# Fitting an antibody to ribosomal protein uS17

A protein surface built from strands and loops poses a mixed chemical problem. Greasy side chains lie beside charged ones, and exposed backbone groups give up their water most readily when offered a hydrogen bond in return. A binder has to cover the oily parts without stranding the polar ones.

The target here is small ribosomal subunit protein uS17 from Nitrosospira multiformis, and the binder is a 237-residue antibody Fv. Every structure and binding outcome below is computed, and none comes from an experiment.

Target sequence: MSEANLNRTLSGKVVSDKMNKTITVLVERKVKHPLYGKIMVRSKKYHVHDEANEFHTGDVVVIEECRPLSKTKAWRVVKLMQKAEQVS

Starting antibody: VH: QVQLQESGPGLVKPSETLSLTCTVSGGSIRRGAQSWIRQPPGKGLEWIGYIRGSGRANYNPSLKSRVTISVDTAKNQFSLNLNSVTAADTAVYYCAREGYDSSRPPGLVLTPYVWGQGTPVTVSS VL: DIVMTQSPLSLPVTPGEPASMSCRSSQSVVVSTEYTLLDWYLQKPGQSPQLLIYLASNRASGVSDRFSGSGSGTNFTLKISRVEAEDVGVYYCMQNLHYPYTFGPGTKVDIK

Structure prediction before any mutation:
Amino acid sequence: MSEANLNRTLSGKVVSDKMNKTITVLVERKVKHPLYGKIMVRSKKYHVHDEANEFHTGDVVVIEECRPLSKTKAWRVVKLMQKAEQVS
Amino acid sequence: QVQLQESGPGLVKPSETLSLTCTVSGGSIRRGAQSWIRQPPGKGLEWIGYIRGSGRANYNPSLKSRVTISVDTAKNQFSLNLNSVTAADTAVYYCAREGYDSSRPPGLVLTPYVWGQGTPVTVSS
Amino acid sequence: DIVMTQSPLSLPVTPGEPASMSCRSSQSVVVSTEYTLLDWYLQKPGQSPQLLIYLASNRASGVSDRFSGSGSGTNFTLKISRVEAEDVGVYYCMQNLHYPYTFGPGTKVDIK
């Protein structure tokens, strides 16, 4: 059985793009309650590097854990999965 | 239905700039992402880059120093400029619209799902 | 760049029979077991490519249920349950996890 990639990857939604080269990504996980079987949602926000400032609030992205790029950033954007709807 | 049509000169001299325009009808370029892909004669497909409605673009690193993709939302068009062309840039150039399959939540996947007819471009003196 | 390979490069088929082709990526295109970022396109002779399969196994709108995709990680398969004459063309796989997006070299499907 081959091992998965050493770096973790997650998908989530950009909830802030206000910082230069940094976005905040909300990652949600659906977990089944161990006793009642009810689906529960766990979430966490990540500070993610965006070198070109190319991702914006509402975008769905894939992020990958990497060596720290700064004191507070250890995640990098890998891929845009879903573009935010744009309203003119 | 969304439709895309490439336009531009079919012949470009070496060292000059290839300029193409894609006109989108039946849908707003403010929605989704638009891309350029090319296919040299008898060969496979090469992704050139895409642009979002906001004007943000991403380019294939192999072409990044020579390529610019831009959008004109007033005309519902996006364009490709490729500088300093050589014979290696001879290809059919396709524009494509990336977006989503509405049959599935969350219904957006950023893949080219609608393609133009393609426009052949020859680089020759 | 993620290198995509396809086999066979040429696939002669008989109408009415099943057909199968494969695609391999140089790196995993799976994210958190949630998304497999592998697409399949068909380019019929003289035409633009058309999307057949996205996310490894989902048929695009309007695509016949004779087409099915499967696989994960680095190994992917496209199957045609019963080949028809209109299926002739070149089939490309493409990964869209990392920029640049990259296509495989194609599998040319022909009647014979």

Numbering runs sequentially along each chain. Antibody residues are marked VH or VL, and the CDRs are their binding loops. A script picks the mutations, and each variant is made from and compared with the current lead, initially the starting antibody.

## CDR-H2 and the light-chain loops

How does VH G53L with VL N96H stack up against the starting antibody? It comes out ahead in predicted binding and becomes the current lead.

The starting antibody has no reliable placement on the target, whereas this variant has one. VL H96, in CDR-L3, lies against target K79 and hydrogen-bonds to it, as a neutral histidine can by accepting a bond from lysine. VH L53, in CDR-H2, makes no lasting contact. That points toward the histidine, although the two mutations are not tested apart.

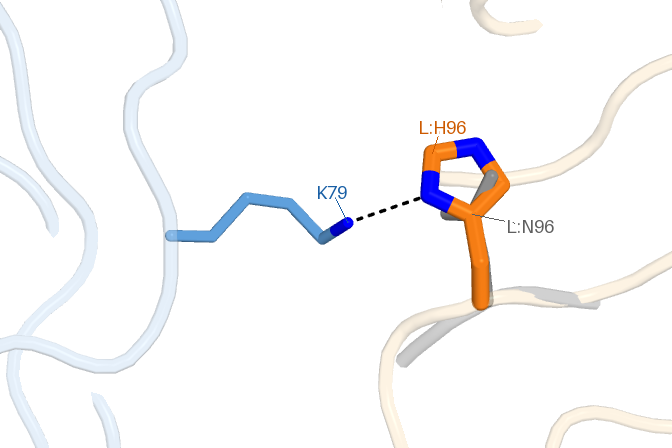
VL N96H beside target K79, with the old binder laid onto the new pose, the old side chain gray, the new one orange and the target blue. Throughout, dashed lines are the polar contacts of just the one model drawn; the description keeps to bonds found in a majority of the models.

Does VH L110V with VL Y35F help or harm? It helps predicted binding, and both mutations carry forward.

VL F35, in CDR-L1, covers target S11, V60 and M81 just as the tyrosine did, and shedding a hydroxyl may suit that largely nonpolar patch. VH position 110, in CDR-H3, has no persistent contact before or after. Elsewhere, hydrogen bonds appear between VL E34 and target S11 and, through backbone, between VL H96 and target K79, so the gain may reflect better seating overall.

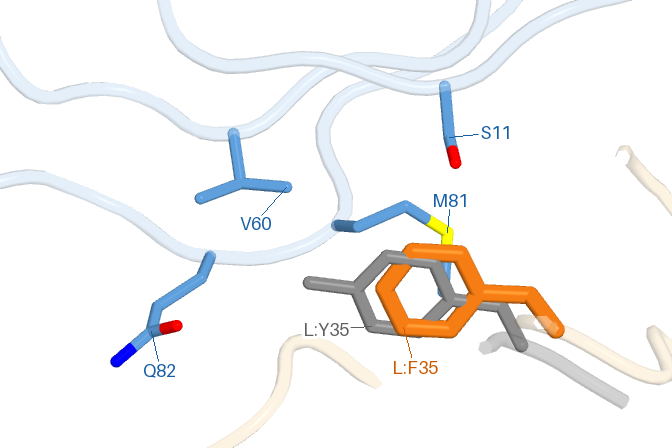
VL Y35F among target S11, V60, M81 and Q82.

## CDR-H3 and its light-chain neighbors

Which way does affinity move with VH G107N/L108F and VL S32F? It is predicted to drop, so the current lead stays.

VL S32 had hydrogen-bonded to the backbone of target S11. A phenylalanine side chain cannot, and it rests on target R29 in a shifted pose. In CDR-H3, VH N107 meets target K83 where glycine only grazed Q82, while VH F108 trades leucine's packing on target Q82 for glancing contact with M81 and Q82. The lost bond and the added bulk are both plausible costs.

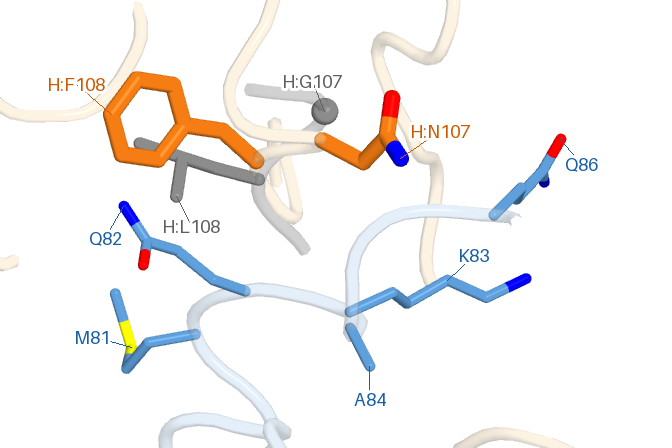
VH G107N/L108F near target M81, Q82 and K83, with the old binder laid onto the new pose.

How does VH E98I with VL Y101R fare against the target? It fares far worse in the predictions and is dropped.

Both original contacts are faint, VH E98 with target L80 and VL Y101 with target K79, yet the variant has no dependable docked position. Those contacts alone do not explain it. Removing an acid and adding a base near a target lysine could make the local charge unfavorable.

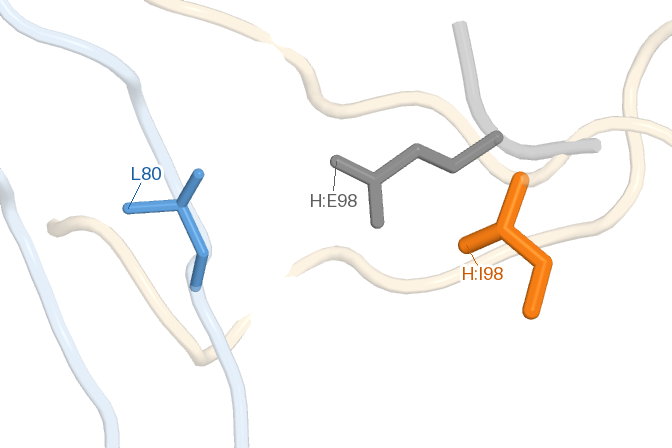
VH E98I near target L80, with the variant laid onto the earlier design's pose.

## Charges along the heavy-chain loops

What does VH R30S/R56Y/N58E do to recognition of the target? Predicted recognition improves, and this becomes the current lead.

None of the old residues held a steady contact. Now VH E58, in CDR-H2, forms a salt bridge with target R76, VH Y56 brushes target E54 and R76, and VH S30 stays clear. VH R31 also gains a salt bridge to target D59 and a hydrogen bond to the E54 backbone, while VH R52 settles against target F55. Offering target R76 an acid while removing a nearby arginine is a likely contributor.

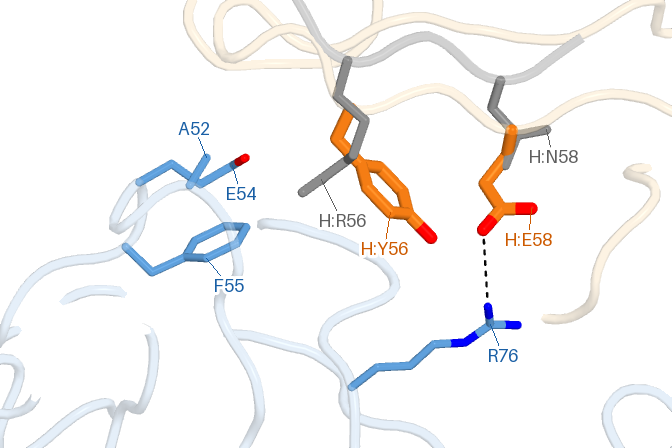
VH R56Y/N58E with target A52, E54, F55 and R76.

Were the binder to carry VH Y100G/L108P/V109R and VL Y99T, how would it fare? It is expected to bind better than the current lead, and all four mutations are kept.

Surprisingly, contacts mostly disappear. VH Y100 had leaned on target L80 and K83, and VL Y99 had packed against target V78 and bonded to its backbone. Neither replacement holds a contact. VH P108 loses leucine's light touch on target M81 through K83, and VH R109 skims M81 and Q82 where valine skimmed M81. The contacts do not explain the gain, though glycine and proline might favor a more suitable CDR-H3 shape.

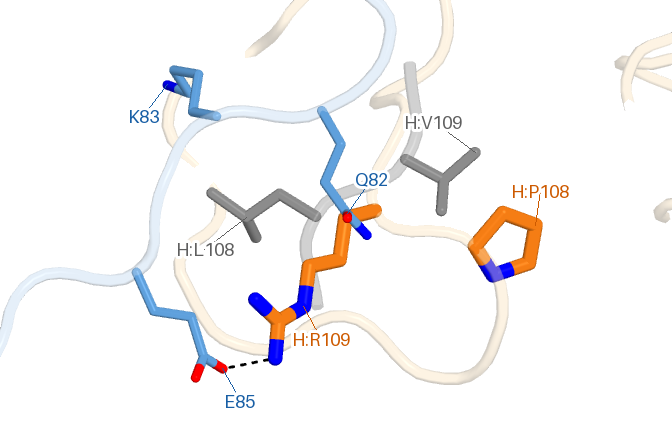
VH L108P/V109R near target Q82, K83 and E85, with the old binder laid onto the new pose.

## Around target K79 and S11

Where does VH R109Y/Y113F with VL H96R/Y101F stand against the current lead? It falls far behind in predicted binding and is set aside.

VL H96 and VL Y101 both offered hydrogen bonds to target K79. VL R96 keeps only the backbone bond and puts a positive charge close to the lysine, while VL F101 lacks the bonding hydroxyl. VH F113 loses a faint contact with the same lysine. VH Y109 sits more firmly on target M81, but VL L55 leaves that methionine and VL F35 leaves target V60. Poorer surroundings for the lysine seem the likeliest cause.

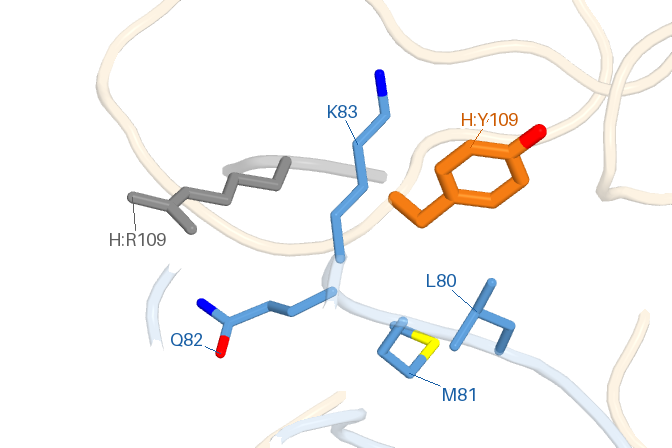
VH R109Y near target L80, M81, Q82 and K83, with the old binder laid onto the new pose.

Is VL Q27T/V31Y a help or a harm? It harms predicted binding badly, and neither mutation is kept.

VL V31 nestles among target T9, L10, S11 and V62. Tyrosine reaches only T9 and V62, and the bond from VL S32 to the target S11 backbone goes, as does the packing of VH R52 on target F55. VL T27 gives up just a slight touch on target N5. The ring may be too large for a spot that valine fits.

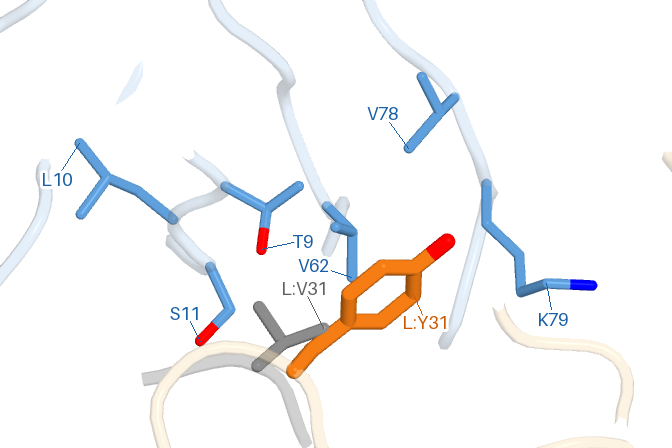
VL V31Y with target T9, L10, S11 and V62.

## The target's E54 loop

In which direction does VH R31A/R52W shift affinity? Sharply downward, the predictions say, leaving the current lead in place.

VH R31, in CDR-H1, had paired with target D59, bonded to the E54 backbone and lain against L80 and K83. Alanine does none of this. VH W52 still covers target F55 and adds V78 and K79, but loses arginine's salt bridge to E54, and VH S54 stops packing on that glutamate. Extra aromatic surface apparently cannot replace the charge pairing.

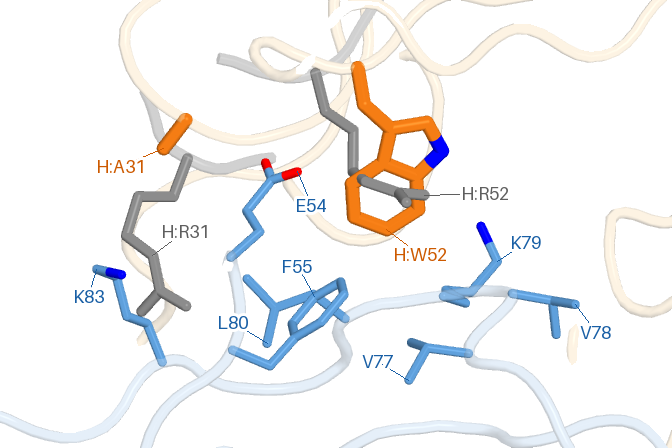
VH R31A/R52W with target E54, F55, V78, K79, L80 and K83.

## Across the target's strands and loop

How well does VL L37I/L97D do against the target? Its modelled binding is far worse, so it goes no further.

VL L37 spans target K79 and M81, whereas isoleucine, which branches closer to the backbone, reaches only M81. VL L55 also loses that methionine. VL L97 had grazed target T9 and V62, and aspartate grazes only T9, perhaps because a charge is unwelcome beside valine. New hydrogen bonds from VH Y50 and VL Q27 to the target backbone, at V78 and A4 respectively, do not make up the difference.

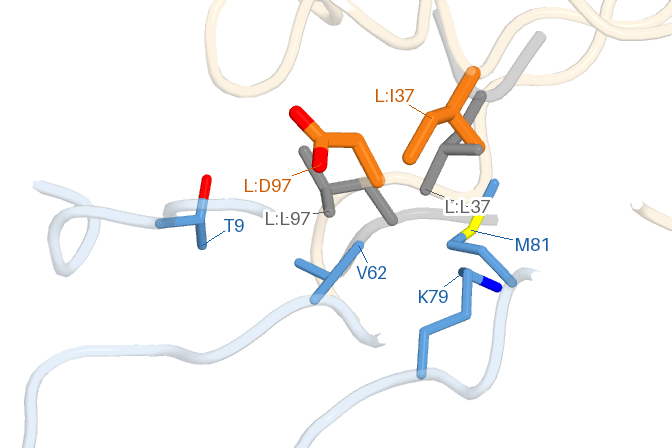
VL L37I/L97D with target T9, V62, K79 and M81.

How is recognition affected by VH G99R with VL V31N? Computed recognition suffers severely, and the variant is discarded.

No trustworthy complex emerges, so only the old contacts offer clues. Asparagine puts a polar amide where VL V31 met target T9, L10, S11 and V62. VH G99 had no regular contact, but a large, charged arginine could disturb CDR-H3. Either mutation might be responsible.

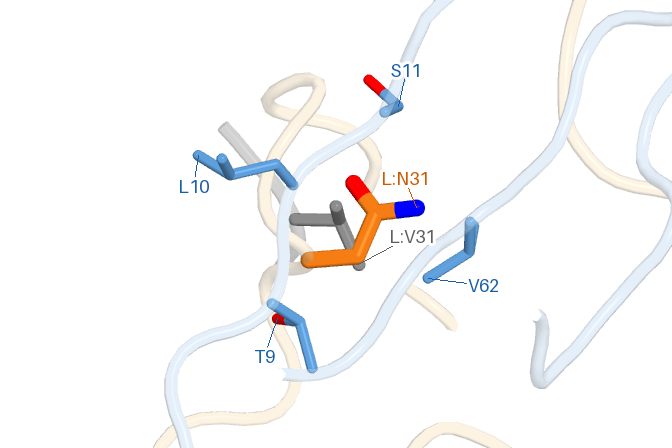
VL V31N near target T9, L10, S11 and V62, with the variant laid onto the earlier design's pose.

If the binder carried VH R52N/R109Y, how would it compare? It is predicted to bind far worse than the current lead, which stays.

VH N52 only skims target E54, without arginine's salt bridge or its packing on F55. VH S54 also lets go of target E54, and VH R31 moves its packing from target K83 to E54. VH position 109 remains marginal, near target M81. The short, neutral asparagine looks the stronger suspect, though the tyrosine cannot be cleared.

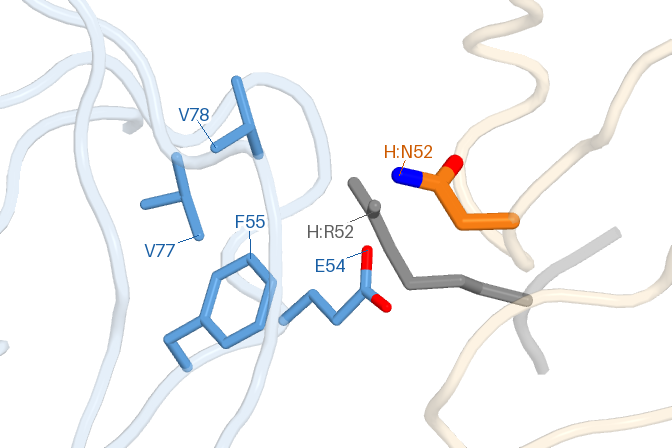
VH R52N with target E54, F55, V77 and V78.

How does VL E34Y/Y101F measure up to the current lead? It lands far behind in computed binding and is not adopted.

VL E34 had hydrogen-bonded to target S11, and VL Y101 to target K79. With the carboxylate and hydroxyl gone, the antibody cannot be placed with confidence. This suggests that at least one of these polar links helps to position it.

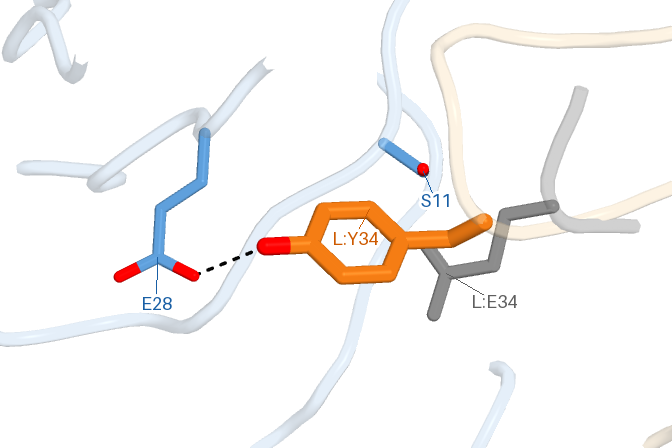
VL E34Y near target S11 and E28.

Does VH Y56H with VL S32N help binding or harm it? Neither, really: predicted binding is about level, and the current lead is retained.

VH H56 loses tyrosine's hydrogen bond to target R76 and merely brushes E54 and R76. VL N32 preserves the bond to the target S11 backbone, adds one to its side chain and rests against L10. A loss and a gain may cancel, or both may matter little.

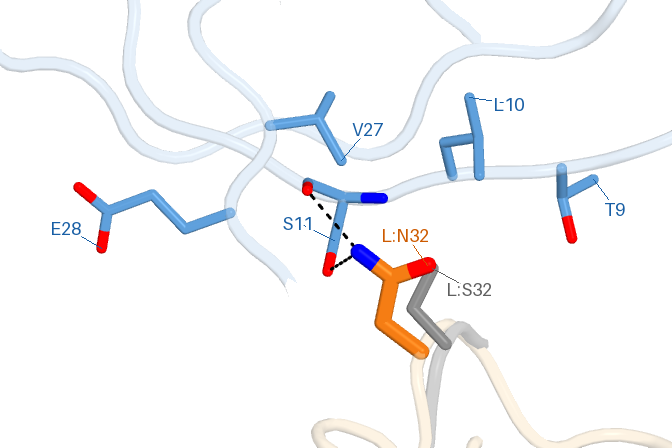
VL S32N with target T9, L10, S11, V27 and E28.

Where does affinity head with VH Y113F and VL V31L/L37E? It is predicted to fall steeply, and the mutations are left behind.

The variant finds no convincing binding arrangement. Glutamate might seem a natural partner for target K79, but VL L37 was packing against both that lysine and M81, a job poorly suited to a carboxylate. Leucine may crowd the spot that VL V31 filled by target T9 through S11 and V62, while VH Y113 had only grazed target K79. The effects cannot be separated.

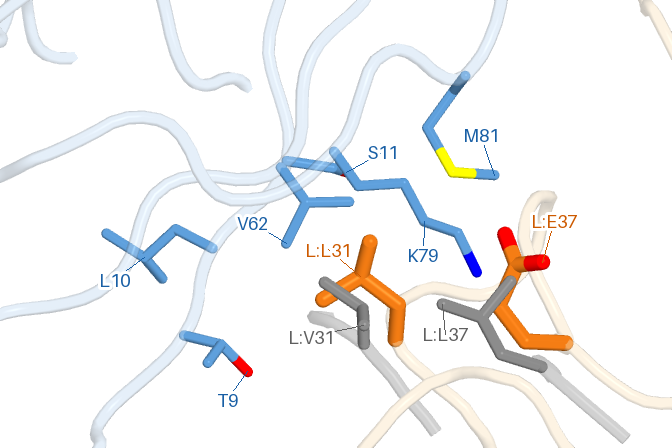
VL V31L/L37E near target T9, L10, S11, V62, K79 and M81, with the variant laid onto the earlier design's pose.

## The whole interface

The best design overall carries VH R30S/G53L/R56Y/N58E/Y100G/L108P/V109R/L110V and VL Y35F/N96H/Y99T. Its predicted binding is far better than that of the start, and its interface is modelled with moderate confidence.

Final antibody: VH: QVQLQESGPGLVKPSETLSLTCTVSGGSISRGAQSWIRQPPGKGLEWIGYIRLSGYAEYNPSLKSRVTISVDTAKNQFSLNLNSVTAADTAVYYCAREGGDSSRPPGPRVTPYVWGQGTPVTVSS VL: DIVMTQSPLSLPVTPGEPASMSCRSSQSVVVSTEFTLLDWYLQKPGQSPQLLIYLASNRASGVSDRFSGSGSGTNFTLKISRVEAEDVGVYYCMQHLHTPYTFGPGTKVDIK

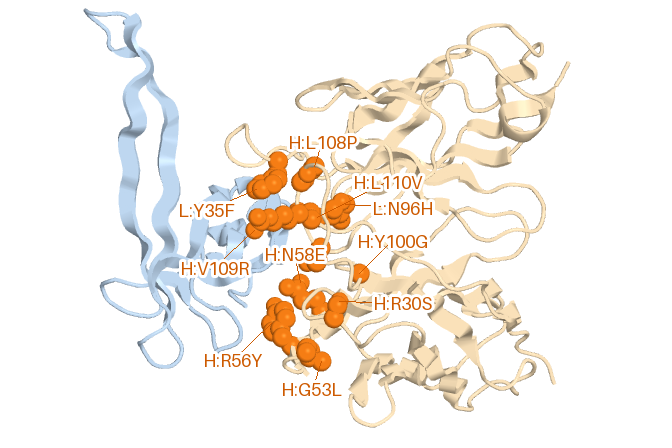
The whole final complex, with the target pale blue, the binder pale orange and side chains that differ from the start as orange spheres.

On the heavy chain, the predictions favor matched charges. Long, basic VH R31 and R52 reach target D59 and E54, supported by VH S54. Acidic VH E58 and E98 pair with target R76 and K79. That lysine also takes hydrogen bonds from VL H96 and Y101.

Along the strands, the predictions favor closely fitted nonpolar residues: a compact valine at VL 31, and VL F35, L37 and L55 around target M81. VH V110 now joins them, adding a backbone-to-backbone hydrogen bond to that methionine. Target S11 prefers polar partners, VL E34 and a small hydrogen-bonding residue at VL 32, where serine or asparagine appears to serve. VH 56 seems tolerant of tyrosine or histidine.

Because mutations always arrive in groups, these preferences are inferences. The predictions favor designs that avoid positive charge beside target K79, bulk or polarity at VL 31, and the loss of the VL 37 leucine, the VL Y101 hydroxyl or the arginines facing target E54 and D59.